Mutations in an antibody Fv modelled against a Corynebacterium helix-turn-helix protein

The target was a helix-turn-helix domain-containing protein from Corynebacterium, or possibly one domain of it: MPESPRSPRALYPAWPHDEHVINPAHEVVQRFARAVERLALRTSTSDVARACNLPVATVSSVVRGAAWPSTLTLAKLEHGTGHHLWRVREKKHRIPPQ

The starting Fv, numbered sequentially along each chain, was: VH: EVQLVESGGGLVKPGGSLKLSCAASGFTFSDYLMSWVRQTPEKRLELVAHINASSNKKYYPDTVKGRFTISRDNAKNTLYLQMSSLKSEDTAMYYCTRNWKVQPYFAYWGQGTTLTVSS VL: DIVMTQSHKFMSTSVGDRVSITCKASQDIDEYLAWYQQRPGQSPKLLIYSASSRHTGVPDRFTGSGSGTDFTFTISSVQAEDLAVYYCQQYYADPDTFGGGTKLEIK

The two are predicted to dock like this:
């Protein structure tokens, strides 16, 4: 199946750096995508994929926004990258970690 | 148990060279980003270098770039720091650190080895 | 380089007290902040990563909070063994940089 028309990059042309991501659920996925991109630049996509026990194509897909990742993929990314990503940090009136 | 044991420190004159080693055990060495961090006599902590698992990405702050080389031998579970053109401000305790896989925070630290650069 | 500032070099407290140590970043670092403890004569030890997540084996009395530029490390009930220097460290951008440290003294 090709990319869904509701994929991150279909909804947000500048993904993962689109500044118009205001949906809170999409912002969580954007936070993952940005974190993975930064880490891959400091190391490599292969290093991130190995650390997370994920295929390289899956890690690349998260950054490119080819599909919305599964909850298992997000859990592996958080554990494998060693950073708490499943939250939205700066928003007033939100509960970022819990 | 994660163990990191540094060696190779000593007294060196300005302009001299020295190579530090770090023997690693208790984890799959080839999976981890590794670093050298130093602590000055004033107790300030400074990153010296990072090296990724496959050795194809290395990072040096400007204070040591061009003078220091980080390397690793994944078959021997050993991290190295080759230092040259040493200056008095390089005097410090040098720690071998294991990062958390790929993130550059310093999850495990060795006991350190001391470099003194003095006339 | 991102400058990490710990405004208090020394803090004095008593066993059982609550103490908070602050760290300020020169730019927004999201939650890419770690805290370390260094007891006298020992190597630094990771306590907190991701601003608020405790490393394995770290007691519950150690907590971290904050995001962006302002971060706080709190010991809810100080113990005698908490005599140490505490450092913050950003890992948002190369080079990773540390605060200058805050020495906690137990009366």
């Amino acid at each position: 199946m090709p990319e869904s028309p509701r994929s991150p990059r279909a909804l947000y042309p500048a993904w993962p750096h689109d500044e118009h991501v205001i949906n809170p659920a999409h912002e969580v996925v954007q936070r993952f995508a940005r974190a993975v991109e930064r880490l891959a630049l400091r190391t490599s996509t292969s290093d991130v994929a190995r650390a997370c026990n994920l295929p390289v194509a899956t890690v690349s897909s998260v950054v490119r926004g080819a599909a919305w990742p599964s909850t298992l993929t997000l859990a592996k990314l958080e554990h494998g990258t060693g950073h708490h990503l499943w939250r939205v940090r700066e928003k007033k009136h939100r509960i970022p970690p819990q | 148990e994660v163990q990191l044991v540094e060696s190779g420190g000593g007294l060196v004159k300005p302009g001299g060279s020295l190579k530090l080693s770090c023997a690693a055990s208790g984890f799959t060495f080839s999976d981890y980003l590794m670093s050298w961090v130093r602590q000055t006599p004033e107790k300030r902590l400074e990153l010296v270098a990072h090296i990724n698992a496959s050795s194809n990405k290395k990072y040096y702050p400007d204070t040591v770039k061009g003078r220091f080389t980080i390397s690793r031998d994944n078959a021997k579970n050993t991290l190295y720091l080759q230092m040259s053109s040493l200056k008095s401000e390089d005097t410090a305790m040098y720690y071998c650190t294991r990062n958390w896989k790929v993130q550059p925070y310093f999850a495990y630290w060795g006991q350190g080895t001391t470099l003194t650069v003095s006339s | 380089d991102i400058v990490m500032t710990q405004s208090h070099k020394f803090m004095s407290t008593s066993v059982g007290d609550r103490v908070s140590i602050t760290c300020k970043a020169s730019q927004d670092i999201d939650e890419y902040l770690a805290w370390y403890q260094q007891r006298p004569g020992q190597s630094p030890k990771l306590l907190i990563y991701s601003a608020s997540s405790r490393h394995t084996g770290v007691p519950d009395r150690f907590t971290g909070s904050g995001s962006g530029t302002d971060f706080t490390f709190t010991i809810s009930s100080v113990q005698a063994e908490d005599l140490a220097v505490y450092y913050c460290q950003q890992y948002y951008a190369d080079p990773d940089t540390f605060g200058g440290g805050t020495k906690l003294e137990i009366k």

All structures were predicted, and effects on binding were computed from their interfaces rather than measured.

The predicted effect of L:D30L on binding was null (L: and H: mark the binder's light and heavy chains; unprefixed residues belong to the target). In CDR-L1, the aspartate had formed salt bridges with R31 and R89, whereas leucine only grazed R38. The salt bridge from L:D28 to R89 also disappeared. These charge pairs seemed dispensable in this setting, and the starting design remained the incumbent.

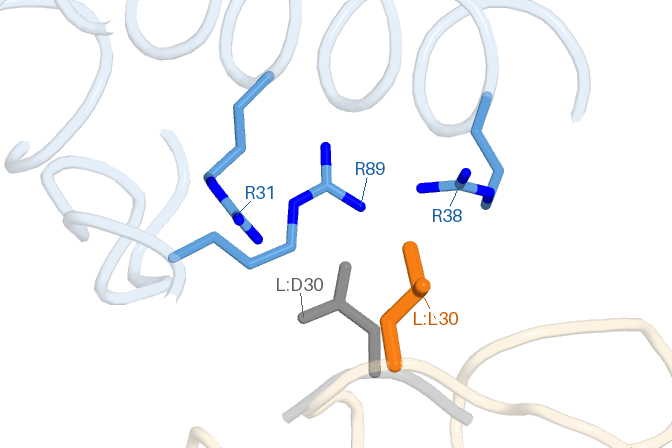
L:D30L near R31, R38 and R89, with the old side chain in gray, the new one in orange and target residues in blue. Throughout, dashed lines are the polar contacts of just the one model drawn; the text goes by what most predictions agree on, which may be fewer bonds.

As a variant of the incumbent, H:V102W was predicted to be a weaker binder. The CDR-H3 valine had rested against the helical residues L39, D47 and A51. Tryptophan kept the contacts with D47 and A51 but lost L39, suggesting that the large ring fitted this spot less well than a compact hydrophobic group.

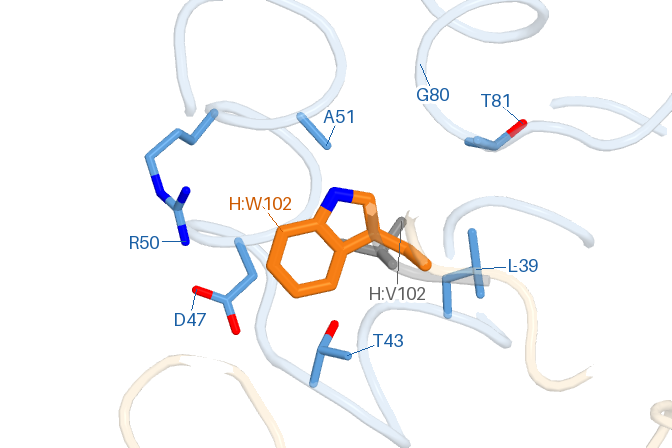
H:V102W beside L39, D47 and A51.

Relative to the incumbent, L:Y32S probably bound better, according to the model, and it was carried forward. The CDR-L1 tyrosine had hydrogen-bonded to R38 and packed against R38 and H83, while serine scarcely reached R38. However, L:D30 gained a salt bridge to R38 and L:E31 a hydrogen bond to H84. Removing the ring may have let these acidic neighbours settle against the target, outweighing the contacts that CDR-H3 lost with L39 and G82.

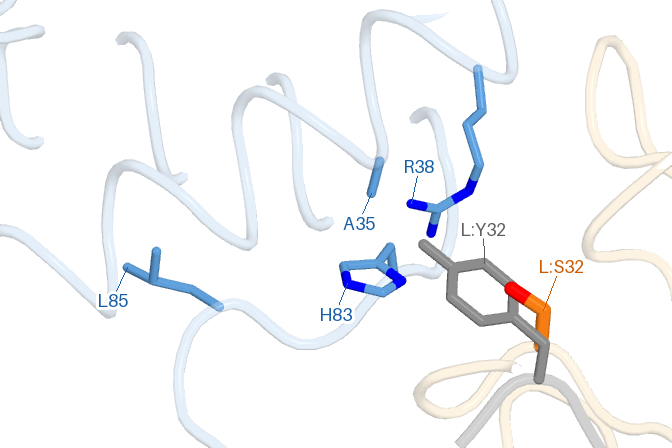
L:Y32S beside R38 and H83.

When L:Y92S was assessed, it was predicted to underperform the incumbent. The CDR-L3 tyrosine had lain against R38, but serine made only glancing contact with R38 and R42. An aromatic ring offers a broad face to an arginine side chain, and losing that surface was the likely cost.

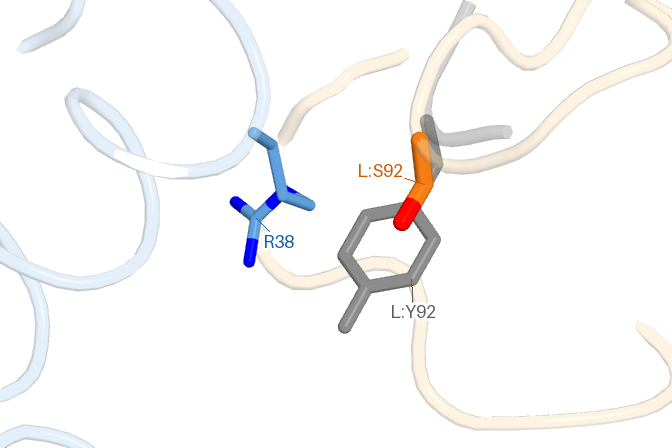
L:Y92S beside R38.

The computed effect of L:D30G on binding was unfavorable. In the incumbent, which now carried L:S32, the aspartate packed against R31 and formed salt bridges with R38 and R87. Glycine made no lasting contact, and L:E31 lost its hold on H84. The acid may have mattered more in this background than in the one where leucine was tolerated.

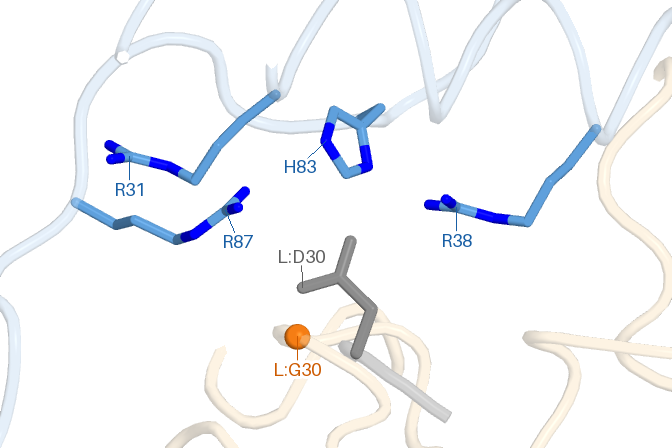
L:D30G near R31, R38 and R87.

L:S50R yielded a variant expected to bind more weakly than the incumbent. Arginine preserved this CDR-L2 position's hydrogen bond to the G82 backbone, and added packing on G82 and H84 and a hydrogen bond to H84. Meanwhile L:E31 lost its contacts with H84, and L:D30 its packing on R31. The long, positive side chain may simply have displaced a better partner for the histidine.

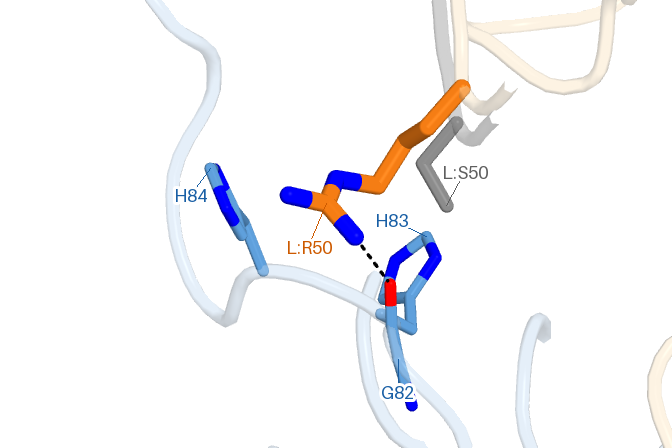
L:S50R beside G82, H83 and H84.

Compared with the incumbent, H:V102D probably bound worse in the model. Valine had packed against D47, V48 and A51, whereas aspartate only brushed G80, T81 and G82. The pose shifted, separating H:K101 from A51 and H:Q103 from T81. A carboxylate was plausibly unwelcome on a partly nonpolar patch beside the acidic D47. Together with the tryptophan result, this pointed to a preference for a small hydrophobic residue.

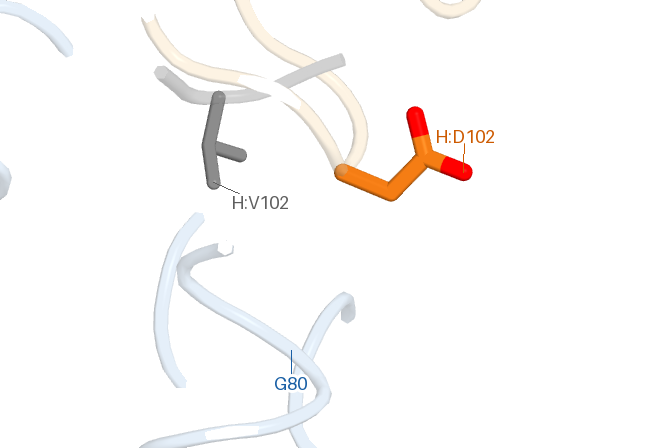
H:V102D near G80, with the old binder laid onto the new pose.

On assessment, L:Y91L fell short of the incumbent in predicted binding. The hydrogen bond from this CDR-L3 position to R42 came from the main chain and survived the mutation. Elsewhere, H:K101 moved from A51 to G80, and H:V102 gained contact with T81. The tyrosine may have helped to position CDR-H3, although its own contacts did not explain the loss.

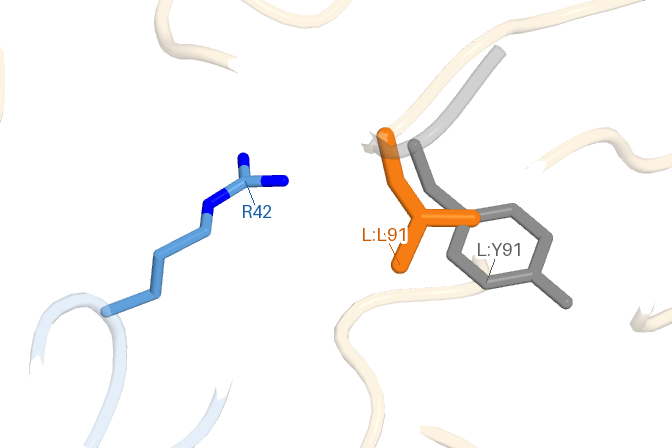
L:Y91L beside R42.

H:K57V had essentially no computed effect on binding and was not retained. The CDR-H2 lysine had hydrogen-bonded to the backbone of A40 and L41 and packed against T43. Valine kept only the T43 contact, but H:N52 and H:A53 gained contacts with D47, which may have compensated.

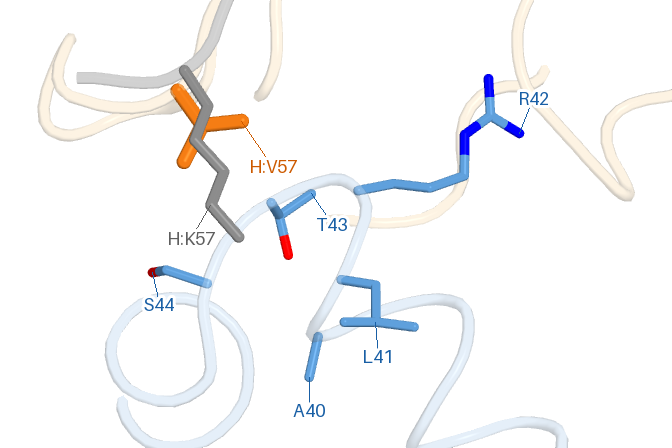
H:K57V near A40, L41 and T43.

The L:D30Y variant was modelled as a weaker binder than the incumbent. Tyrosine still packed against R31, and it reached E27 and hydrogen-bonded to R34, but the salt bridges to R38 and R87 were gone. The pose also shifted, breaking the hydrogen bonds from H:N52 to D47 and from H:K57 to L41. The new contacts apparently did not repay these losses.

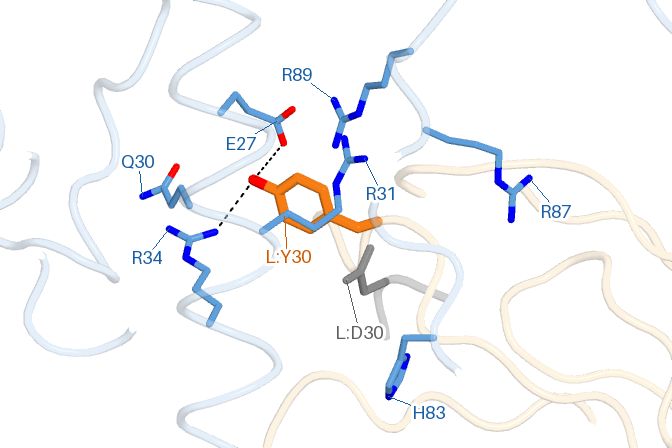
L:D30Y near E27, R31, R34 and R87.

Relative to the incumbent, L:D30S was predicted to bind worse. Like glycine, serine formed no stable contact in place of the salt bridges to R38 and R87, and L:E31 again let go of H84. Small, polar and aromatic replacements had thus all fared worse alongside L:S32, suggesting that the negative charge was useful in that setting.

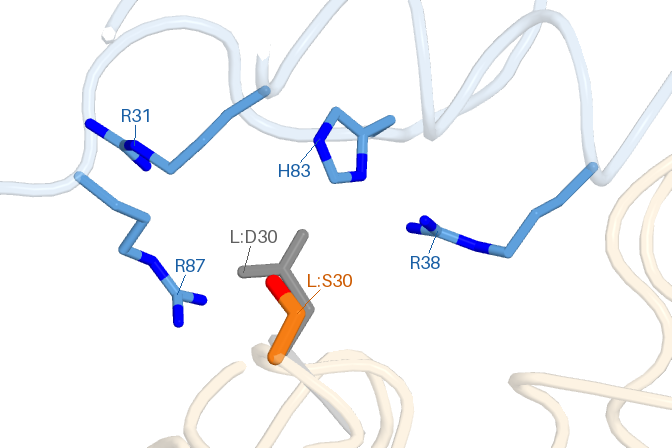
L:D30S near R31, R38 and R87.

Evaluated next, L:Y92P underperformed the incumbent by a large predicted margin. Proline still touched R38, as tyrosine had, while L:E31 lost its contacts with H84. These changes did not account for the size of the drop. Proline removes the aromatic face, as serine did, but also restricts the backbone, and it may have strained CDR-L3.

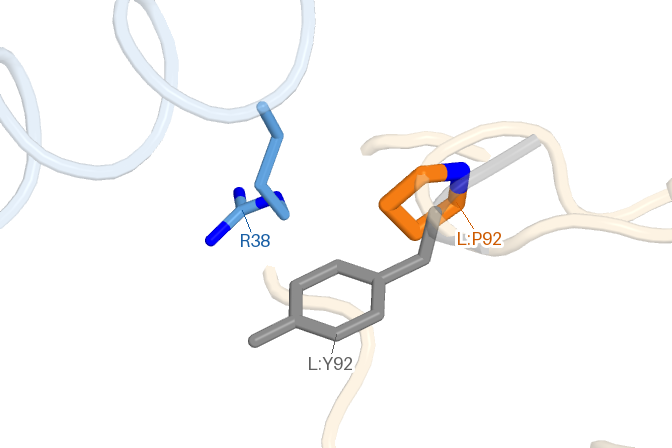
L:Y92P beside R38.

The modelled effect of L:A93I on binding was negligible, leaving the incumbent in place. Alanine and isoleucine both made only marginal contact with R42. This CDR-L3 side chain appeared to offer little to the interface, even when enlarged.

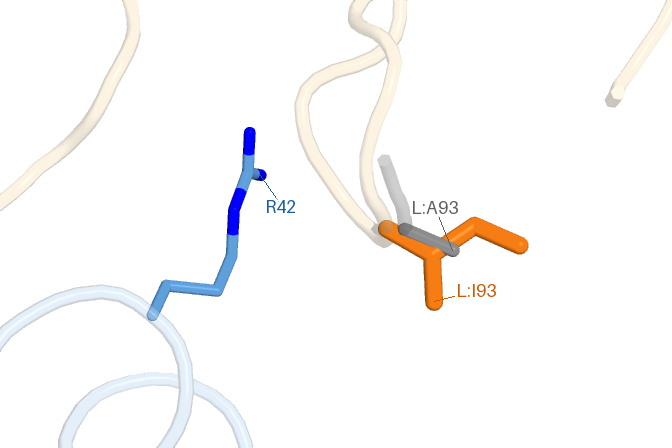
L:A93I beside R42.

As a variant of the incumbent, H:P104F was a stronger predicted binder, and it took over that role. The CDR-H3 proline had packed only against R42, whereas phenylalanine spanned L39, R42 and T43, and H:V102 regained contact with L39. The ring probably covered more of the nonpolar surface offered by the leucine and the arginine's aliphatic stem. That would have outweighed the lost hydrogen bond from H:N52 to T43 and the lost packing of H:Q103 on T81.

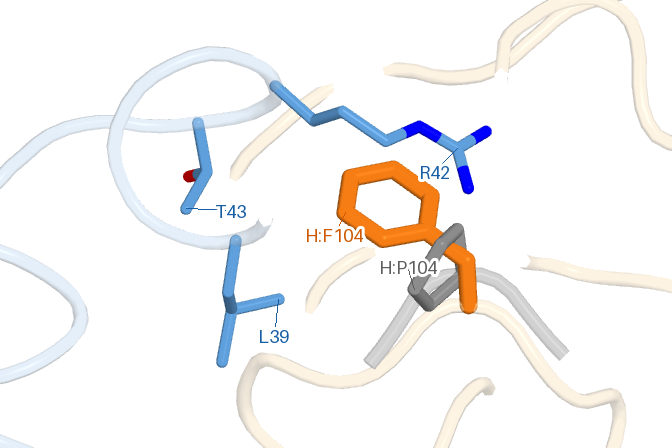
H:P104F beside L39, R42 and T43.

Against this incumbent, the reversion L:S32Y probably bound better in the model, and it too was kept. Serine had made no persistent contact, while the restored tyrosine packed against R38 and H83. H:W100 and H:Y105 re-engaged G82, although L:D30 lost its salt bridge to R38 and L:E31 its hydrogen bond to H84. The opposite mutation had been favored before H:F104 was present, so the preference at this position may have depended on how CDR-H3 was seated.

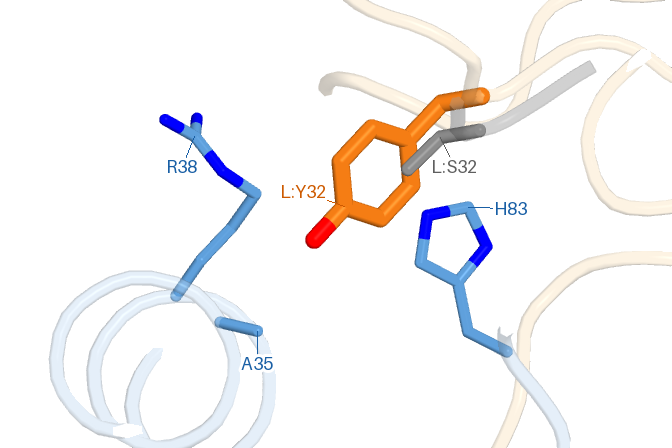
L:S32Y beside R38 and H83.

When H:Q103E was assessed, it was computed to underperform the incumbent. The CDR-H3 glutamine had hydrogen-bonded to the T81 backbone. Glutamate instead formed a salt bridge with R38, packed against L39 and H83, and hydrogen-bonded to H83, while H:Y105 lost its contacts with G82. Unlike an amide, a carboxylate cannot donate a hydrogen bond to a backbone carbonyl, and the new charge pair apparently did not replace the grip on T81 and G82.

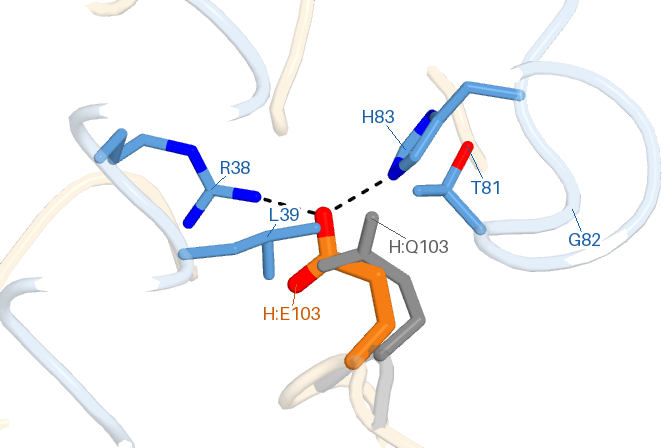
H:Q103E near R38, T81, G82 and H83.

The best design overall differed from the start only by H:P104F, since L:Y32 had been restored. It was predicted to bind far better than the starting Fv, with a confidently modelled interface: VH: EVQLVESGGGLVKPGGSLKLSCAASGFTFSDYLMSWVRQTPEKRLELVAHINASSNKKYYPDTVKGRFTISRDNAKNTLYLQMSSLKSEDTAMYYCTRNWKVQFYFAYWGQGTTLTVSS VL: DIVMTQSHKFMSTSVGDRVSITCKASQDIDEYLAWYQQRPGQSPKLLIYSASSRHTGVPDRFTGSGSGTDFTFTISSVQAEDLAVYYCQQYYADPDTFGGGTKLEIK

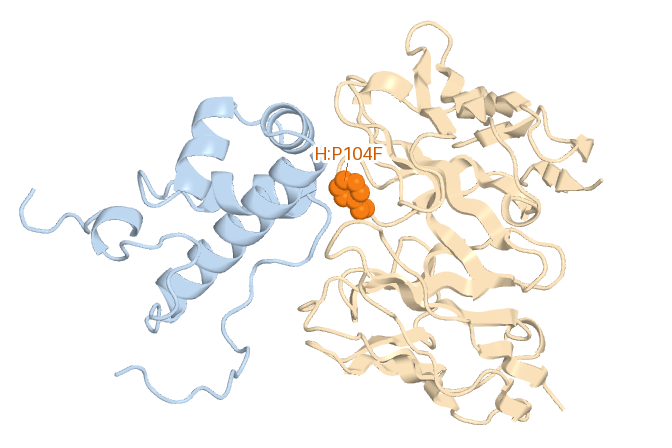
The final complex, with the target in pale blue, the binder in pale orange and the side chain that differs from the start as orange spheres.

For this target, the predictions favored a CDR-H3 that covered the helical surface from L39 to A51 while holding the backbone at T81 and G82. They preferred a compact hydrophobic residue at H:102, an aromatic ring at H:104 against L39 and R42, and a neutral amide at H:103, with H:W100 and H:Y105 contacting G82. On the light chain, they favored tyrosines around R38 and H83, at L:91, L:92 and, once H:F104 was present, L:32, and serine over arginine at L:50. Acidic residues met the target's arginines, with L:D30 and L:E31 at R31, L:E31 also at R87, and L:D94 and L:D96 at R42. Of these only L:D30 was varied, and its value seemed to depend on context. H:57 and L:93 tolerated the substitutions tried.

The predictions argued against bulk or negative charge at H:102, an acid at H:103 and, most strongly, proline at L:92. They also gave no general reward for added contacts, since several mutants that made new ones lost existing contacts elsewhere and were expected to bind less well.